A leucine on one of the target's strands, flanked by a tryptophan and an arginine, sits at the center of this site. The target is a carboxypeptidase regulatory-like domain-containing protein from a Gemmatimonadota bacterium, and the binder is a nanobody, numbered sequentially along its chain. All structures and changes in binding are computed, not measured.

Target: MIRVRFLLGIQLALSLPSVLACDDFFTEDLATGPVMCTKDMRAGIVLTVVDEVTGNPALSGSTITLQDQSYVETLPQGSSAGAWERKGNYDIIISHPDYLTWLRQNVLVTADECHVHTVEIEAKLKKRT

Starting nanobody: QVQLQESGGGLVQPGGSLRLSCAASGRPSPGDILGWFRQAPGKGREFVASISRGTPDTDYTDSVKGRFTISRDNAKNTMYLQMNNLKPEDTATYYCARFVGEGHTPEPNGYNHWGQGTQVTVSS

A model of the two together, with the target as the first chain:
Amino acid sequence: MIRVRFLLGIQLALSLPSVLACDDFFTEDLATGPVMCTKDMRAGIVLTVVDEVTGNPALSGSTITLQDQSYVETLPQGSSAGAWERKGNYDIIISHPDYLTWLRQNVLVTADECHVHTVEIEAKLKKRT
Amino acid sequence: QVQLQESGGGLVQPGGSLRLSCAASGRPSPGDILGWFRQAPGKGREFVASISRGTPDTDYTDSVKGRFTISRDNAKNTMYLQMNNLKPEDTATYYCARFVGEGHTPEPNGYNHWGQGTQVTVSS
Repeated sequence: MIRVRFLLGIQLALSLPSVLACDDFFTEDLATGPVMCTKDMRAGIVLTVVDEVTGNPALSGSTITLQDQSYVETLPQGSSAGAWERKGNYDIIISHPDYLTWLRQNVLVTADECHVHTVEIEAKLKKRT
Repeated sequence: QVQLQESGGGLVQPGGSLRLSCAASGRPSPGDILGWFRQAPGKGREFVASISRGTPDTDYTDSVKGRFTISRDNAKNTMYLQMNNLKPEDTATYYCARFVGEGHTPEPNGYNHWGQGTQVTVSS
């Protein structure tokens, strides 16, 4: 008997018929079941904001802006997460009165059919002199 | 191809005002950060101000806060620096520049596109 190698998602090819022999058990049927998504919201971007010299947290007092073309999102004070369930190509701006303004461009947030894939970014802020 | 051209420099007395312009040409970049730098003879380039295209976010070096105002006209793809209450220490060549990548906006090494510069001279 030839072993049909389930390359990936076919390892669950339960009782499916042989390949008669050209097997009708193309398990795209196994892949067509309802997609069950978790109900939680996921951030597209999560930031860790630190002093570049000390490593101490620097999120307090920071203003964080995410921009994807005409879309602009300013995070709530004290928040370091945004782009909730939103794909895009983001520019990130972090302003703080005690630190030089920090910028990163071209942060790509992707998703599957359920959720975005969270991108984790570390922003090391340099103090103003 | 992105090109930046400054204009509006000149000679002015202390306490006077000038308005610099930076015209950008070539393909638009909606997420751009544009900045002004200045360089006095024998010194490095000093950050002056920056502005975001899509938000009202601006940044200024401390020595110009309250005297200089950066603004942007997106329809003309042009940035402006209004310089008031000018002082002899503001004498420099002023450059506009476009930020690309990651870093701190006042640091010149984050900028890949530079104008030719315009001279500002504040006579004492």

## Candidate 1

The nanobody takes S52G, F99L, G103V and P106T. S52 grazes target I93, F99 rests on target L103, G103 pairs its backbone with that leucine's, and P106 lies against target L100. Next to the starting design, the variant is predicted to bind far worse. No reliable pose emerges. Valine may crowd the backbone pairing, but no mutation is isolated.

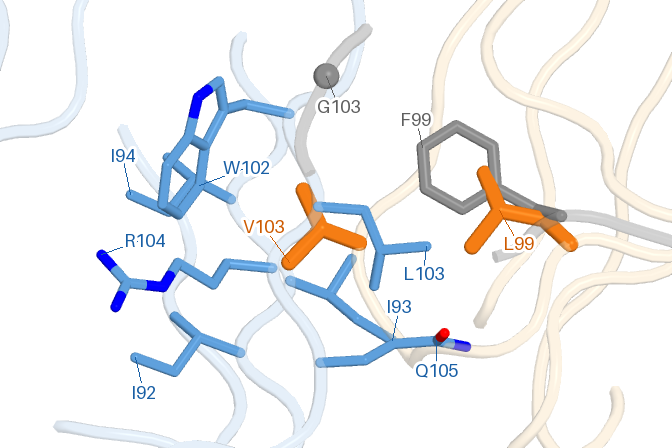
G103V and F99L overlaid on the earlier pose near target L103, with old side chains gray, new ones orange and target residues blue. In every panel, a dashed line is a polar contact in that particular model; some don't hold up in repeat predictions, and the text doesn't count them.

## Candidate 2

P30R in CDR1 and G54W in CDR2 replace residues that brush target Q67 and, for G54, V72. For this variant, predicted affinity improves. R30 lightly touches target Q67 and Q69, while W54 packs against Q67, probably covering surface that glycine leaves bare. The pair enters the working design.

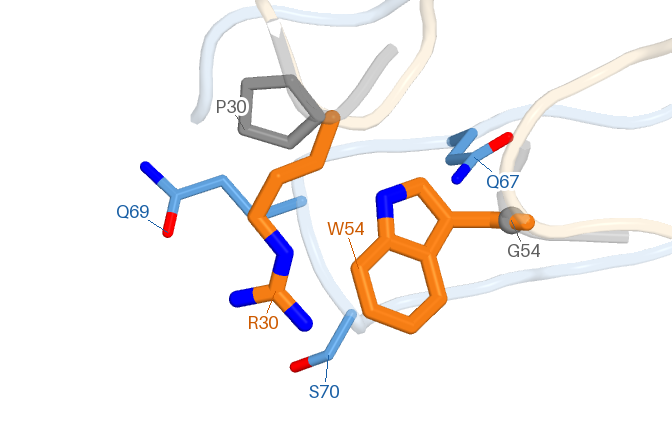
P30R and G54W beside target Q67, Q69 and S70.

## Candidate 3

W54L changes the residue resting on target Q67, and E102Y replaces a glutamate that lies against target W102 and R104, forming a salt bridge with the arginine. Predicted affinity: much worse. The complex cannot be placed with confidence. Tyrosine cannot supply the charge pair, a plausible cause that is not tested alone.

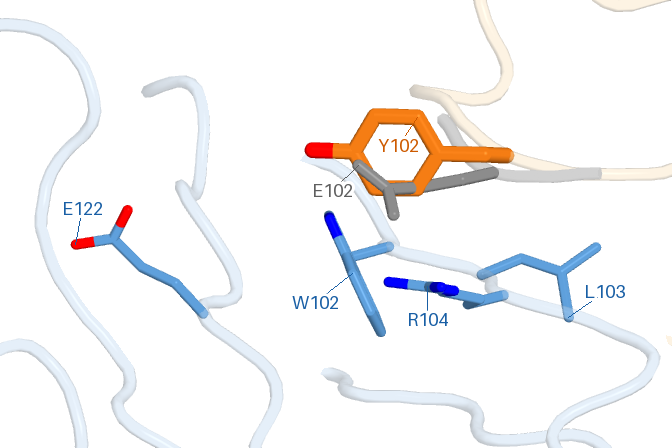
E102Y near target W102 and R104.

## Candidate 4

D32Y, E102Q, T105D and E107D come together. D32 skims target D91 and Q105, T105 pairs backbones with target T101 and touches L103, and E102 and E107 form salt bridges with target R104 and K126 respectively. Following these mutations, the nanobody is expected to bind far less tightly. There is no dependable pose, perhaps because one bridging side chain is neutralized and the other shortened.

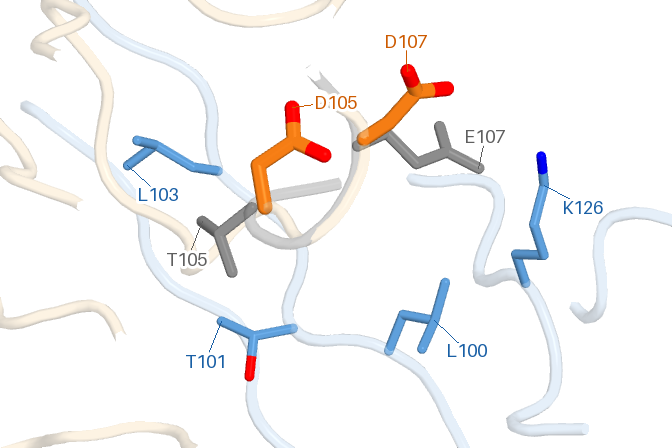
T105D and E107D overlaid on the earlier pose near target T101, L103 and K126.

## Candidate 5

D32N alone swaps an acid for its amide, at a position just touching target D91 and Q105. With this mutation, modelled binding is improved. N32 keeps the same light contacts, and nanobody D59 loses its salt bridge with target R128. Relief of repulsion from target D91 is the likely benefit. N32 is carried forward.

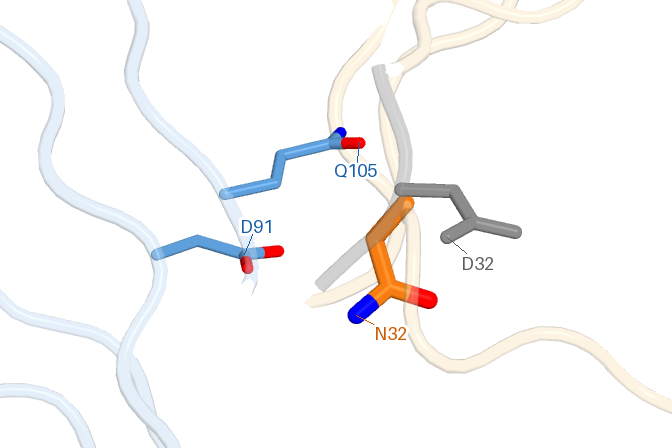
D32N beside target D91 and Q105.

## Candidate 6

F99N and T105V alter the CDR3 residues that lie on target L103. Their backbones also hydrogen-bond to target Q105 and T101, respectively. Next to the working design, the variant is predicted to bind far worse. No convincing pose is found. Valine keeps threonine's shape without its hydroxyl, which might help hold the loop, but the cause is unresolved.

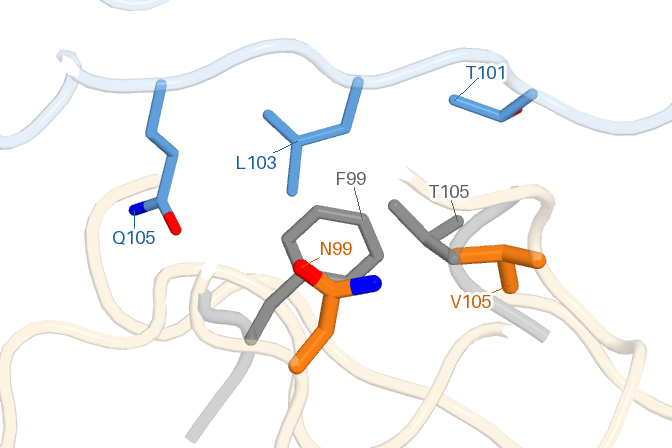
F99N and T105V near target T101, L103 and Q105.

## Candidate 7

The mutations are W54L and H104S. W54 now lies on target Q69 and S70, hydrogen-bonding to the Q69 backbone. H104 packs against target L100, W102 and K126 and bonds to the backbones of K124 and K126. For this variant, computed affinity declines sharply.

L54 settles on target T65, Q67, V72 and I93, while S104 retains only K126. Nanobody D57 and D59 gain hydrogen bonds, but T55, F99 and T105 lose contacts. Giving up the histidine's grip with nothing nearby to replace it may be the main cost.

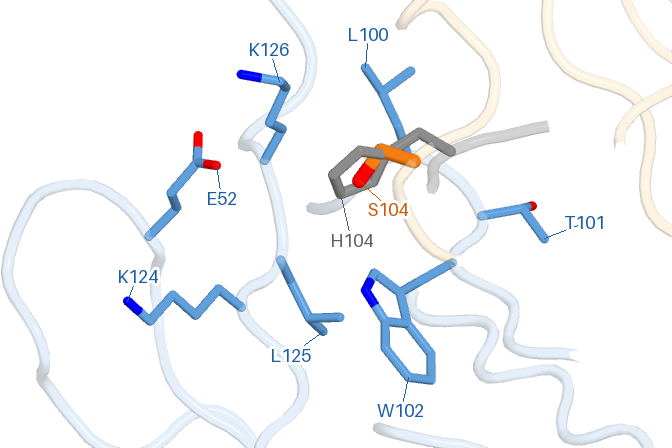
H104S among target L100, W102, K124 and K126.

## Candidate 8

CDR3 takes F99N, V100I, H104S and P106D. F99 contacts target L103 and Q105, V100 grazes Q105, H104 holds the patch around target W102 and K126, and P106 rests on target L100. Predicted affinity: greatly improved.

N99 and S104 make only glancing contacts, but nanobody I100 and N32 now pack on target L103. D106 stays against target L100 and adds a salt bridge with K126. Nanobody R30 and W54 gain hydrogen bonds to target Q67, while W54 and T55 give up some packing. F99N and H104S each appeared in a poorer candidate, so their new partners probably compensate: isoleucine covers the leucine and aspartate engages the lysine. All four join the working design.

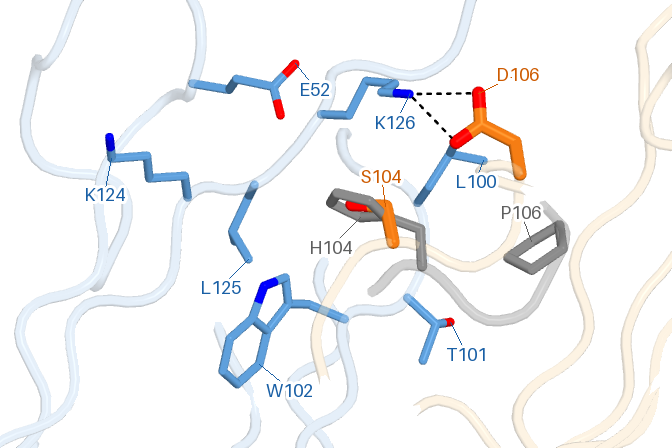
H104S and P106D near target L100, W102 and K126.

## Candidate 9

T55E and I100V replace residues that pack on target T65 and L103, respectively. Following this pair, the nanobody is expected to bind much less tightly. No pose is trustworthy. Valine, one carbon shorter, may fall short of the leucine, although the added charge could also contribute.

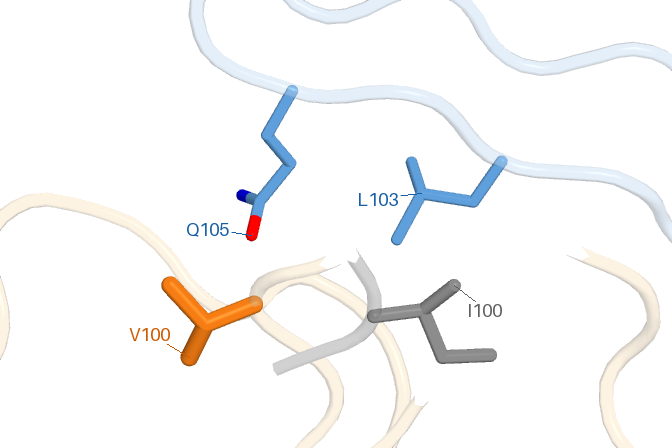
I100V near target L103 and Q105.

## Candidate 10

G103E puts a side chain on the glycine whose backbone pairs with target L103. With this single mutation, modelled binding is severely compromised. No stable placement is predicted. The close approach, or the loop's shape, probably requires glycine, which would also fit the result with valine.

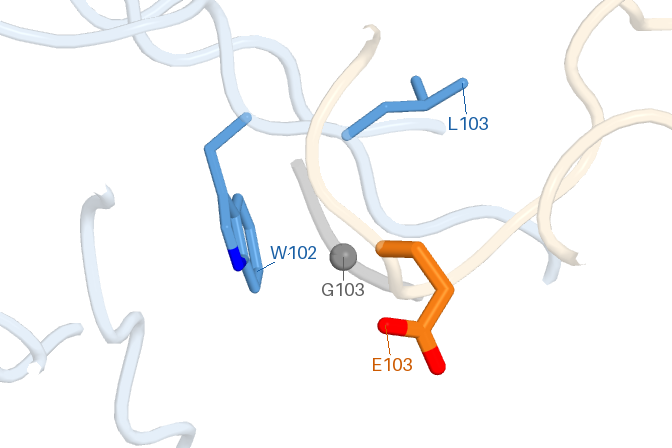
G103E beside target W102 and L103.

## Candidate 11

This candidate combines I33W, W54S, D59I and S104N. I33 touches target L103, and W54 covers target T65, Q67, D91 and I93. D59 rests on target L100, hydrogen-bonds to T101 and again bridges to R128, while S104 skims the patch around target W102. Next to the working design, the variant is predicted to bind far worse. It has no credible pose. Crowding at the leucine, lost packing and lost polar bonds are all possible causes.

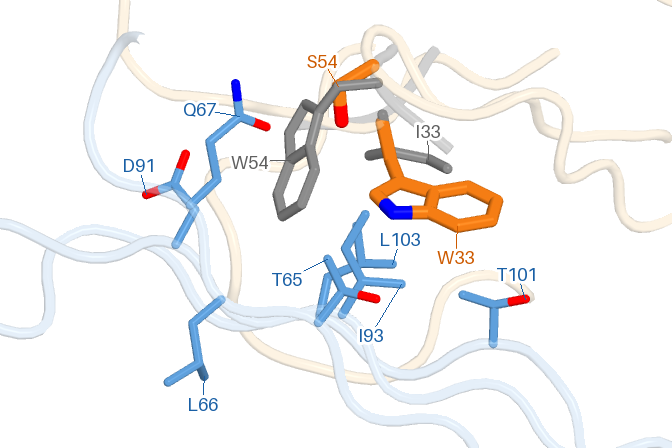
W54S and I33W overlaid on the earlier pose near target Q67, I93 and L103.

## Candidate 12

D59E, I100V, G103W and T105S surround the central strand. D59 bonds to target T101 and R128, I100 and G103 meet target L103, and T105 packs and pairs backbones with target T101. For this variant, predicted affinity falls steeply. The pose is again uncertain. Given the G103E result, tryptophan at that position may be explanation enough.

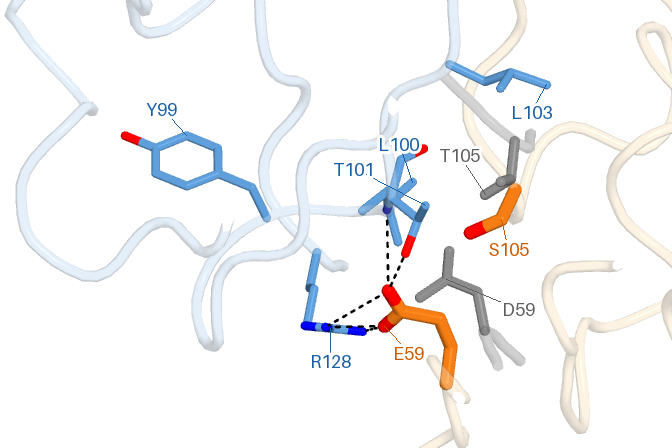
D59E and T105S near target L100, T101 and R128.

## Candidate 13

S104L enlarges a residue that brushes target W102 and its neighbors. E107P replaces a glutamate that bridges to target K126 but also sits near the like-charged target E52. Computed affinity: far worse. No reliable complex forms in the model. Proline removes the charge and constrains the backbone, which may outweigh any relief of repulsion.

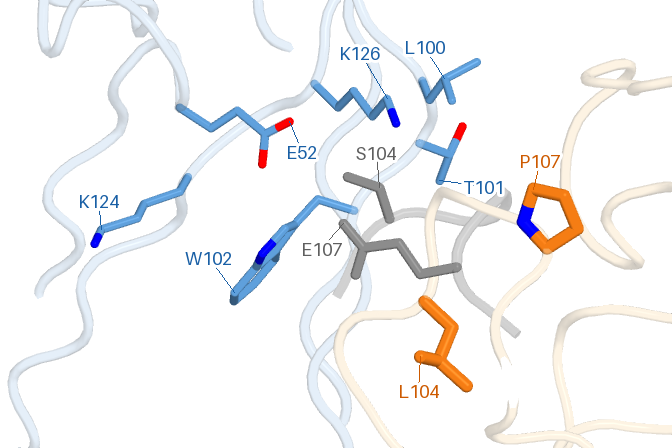
S104L and E107P near target E52, W102 and K126.

## Candidate 14

CDR2 takes S52V and W54L. S52 only grazes target I93, while W54 covers target T65, Q67, D91 and I93 and hydrogen-bonds to Q67. Following these mutations, the nanobody is expected to bind more tightly.

V52 now packs on target I93, and L54 on Q67, V72 and I93. Two aliphatic side chains plausibly suit this hydrophobic patch. W54L also appeared in two poorer candidates, so its value may depend on its partners. Both mutations are kept.

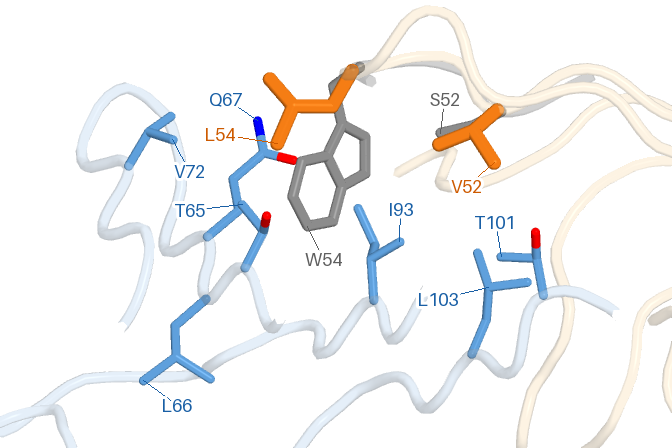
W54L and S52V near target Q67, V72 and I93.

## Candidate 15

N32D and I100V restore two starting residues. Both N32 and I100 lie against target L103, and N32 also touches target Q105. With these reversions, modelled binding is badly compromised. D32 and V100 merely brush target Q105, and nanobody N112 loses its hydrogen bond to it. Uncovering the leucine and returning an acid near target D91 are the likely costs.

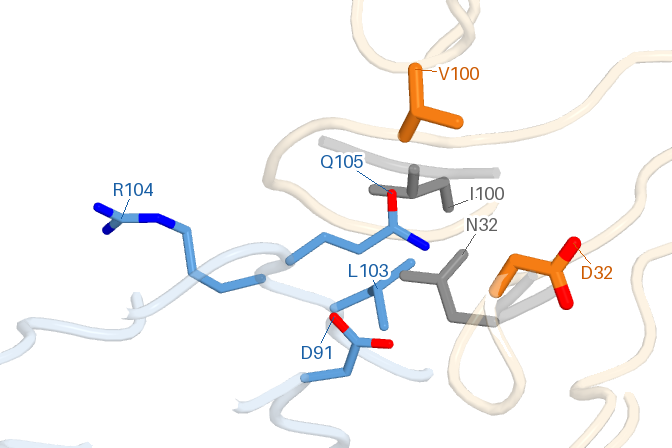
N32D and I100V near target D91, L103 and Q105.

## Candidate 16

G31T changes a glycine that skims target D91 and Q105, and E102G removes the side chain that lies on target W102 and bridges to R104. Next to the working design, the variant is predicted to bind far worse.

T31 gains backbone hydrogen bonds to target D91 and Q105 and packs on D91 and I93, and nanobody R30 adds contacts too. However, G102 only grazes target L103, nanobody L54 and I100 lose packing, and nanobody G101 loses its backbone pairing with target Q105. Gains in CDR1 apparently cannot make up for a loosened CDR3.

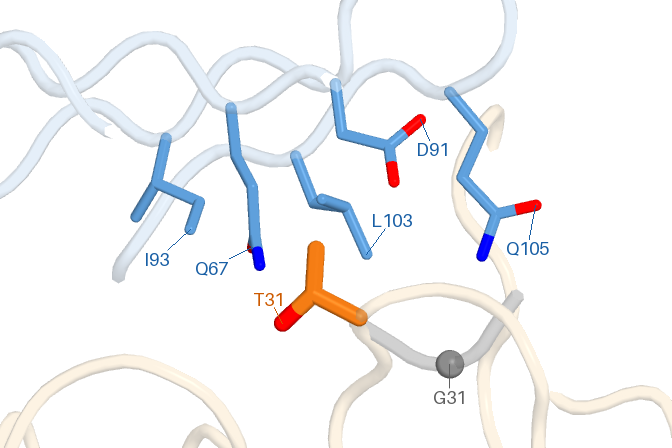
G31T near target D91, I93 and Q105.

## What the target wants

The best design is candidate 14, predicted to bind far better than the start, with a confidently modelled interface. It carries P30R, D32N, S52V, G54L, F99N, V100I, H104S and P106D.

Final nanobody: QVQLQESGGGLVQPGGSLRLSCAASGRPSRGNILGWFRQAPGKGREFVASIVRLTPDTDYTDSVKGRFTISRDNAKNTMYLQMNNLKPEDTATYYCARNIGEGSTDEPNGYNHWGQGTQVTVSS

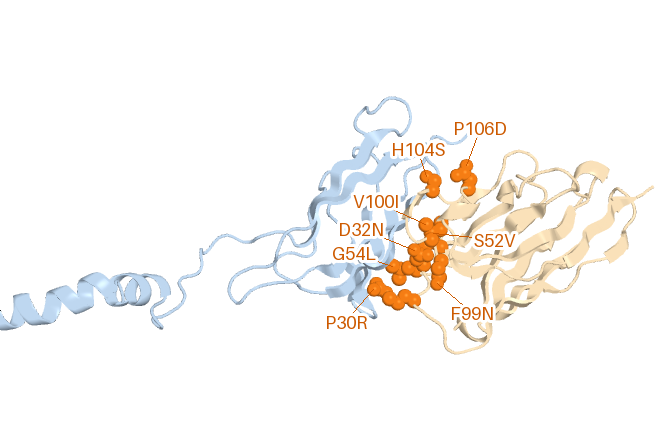
The final complex, with the target pale blue, the nanobody pale orange and side chains that differ from the start as orange spheres.

The predictions favor a CDR3 that runs along the target's central strand, with nanobody G101, G103 and T105 pairing backbones with target Q105, L103 and T101. They favor covering target L103 with nanobody N32, I33 and I100, and meeting target I93 with aliphatic residues at nanobody positions 52 and 54.

Around that core, they favor complementary charges: nanobody E102 for target R104, D106 and E107 for target K126, D59 for target R128, and R30 for target D91. The predictions argue against a side chain at nanobody position 103 or an acid at 32, the two changes tested singly. Shortening I100 and replacing E102 or E107 also look unfavorable, though that evidence comes only from combined mutations.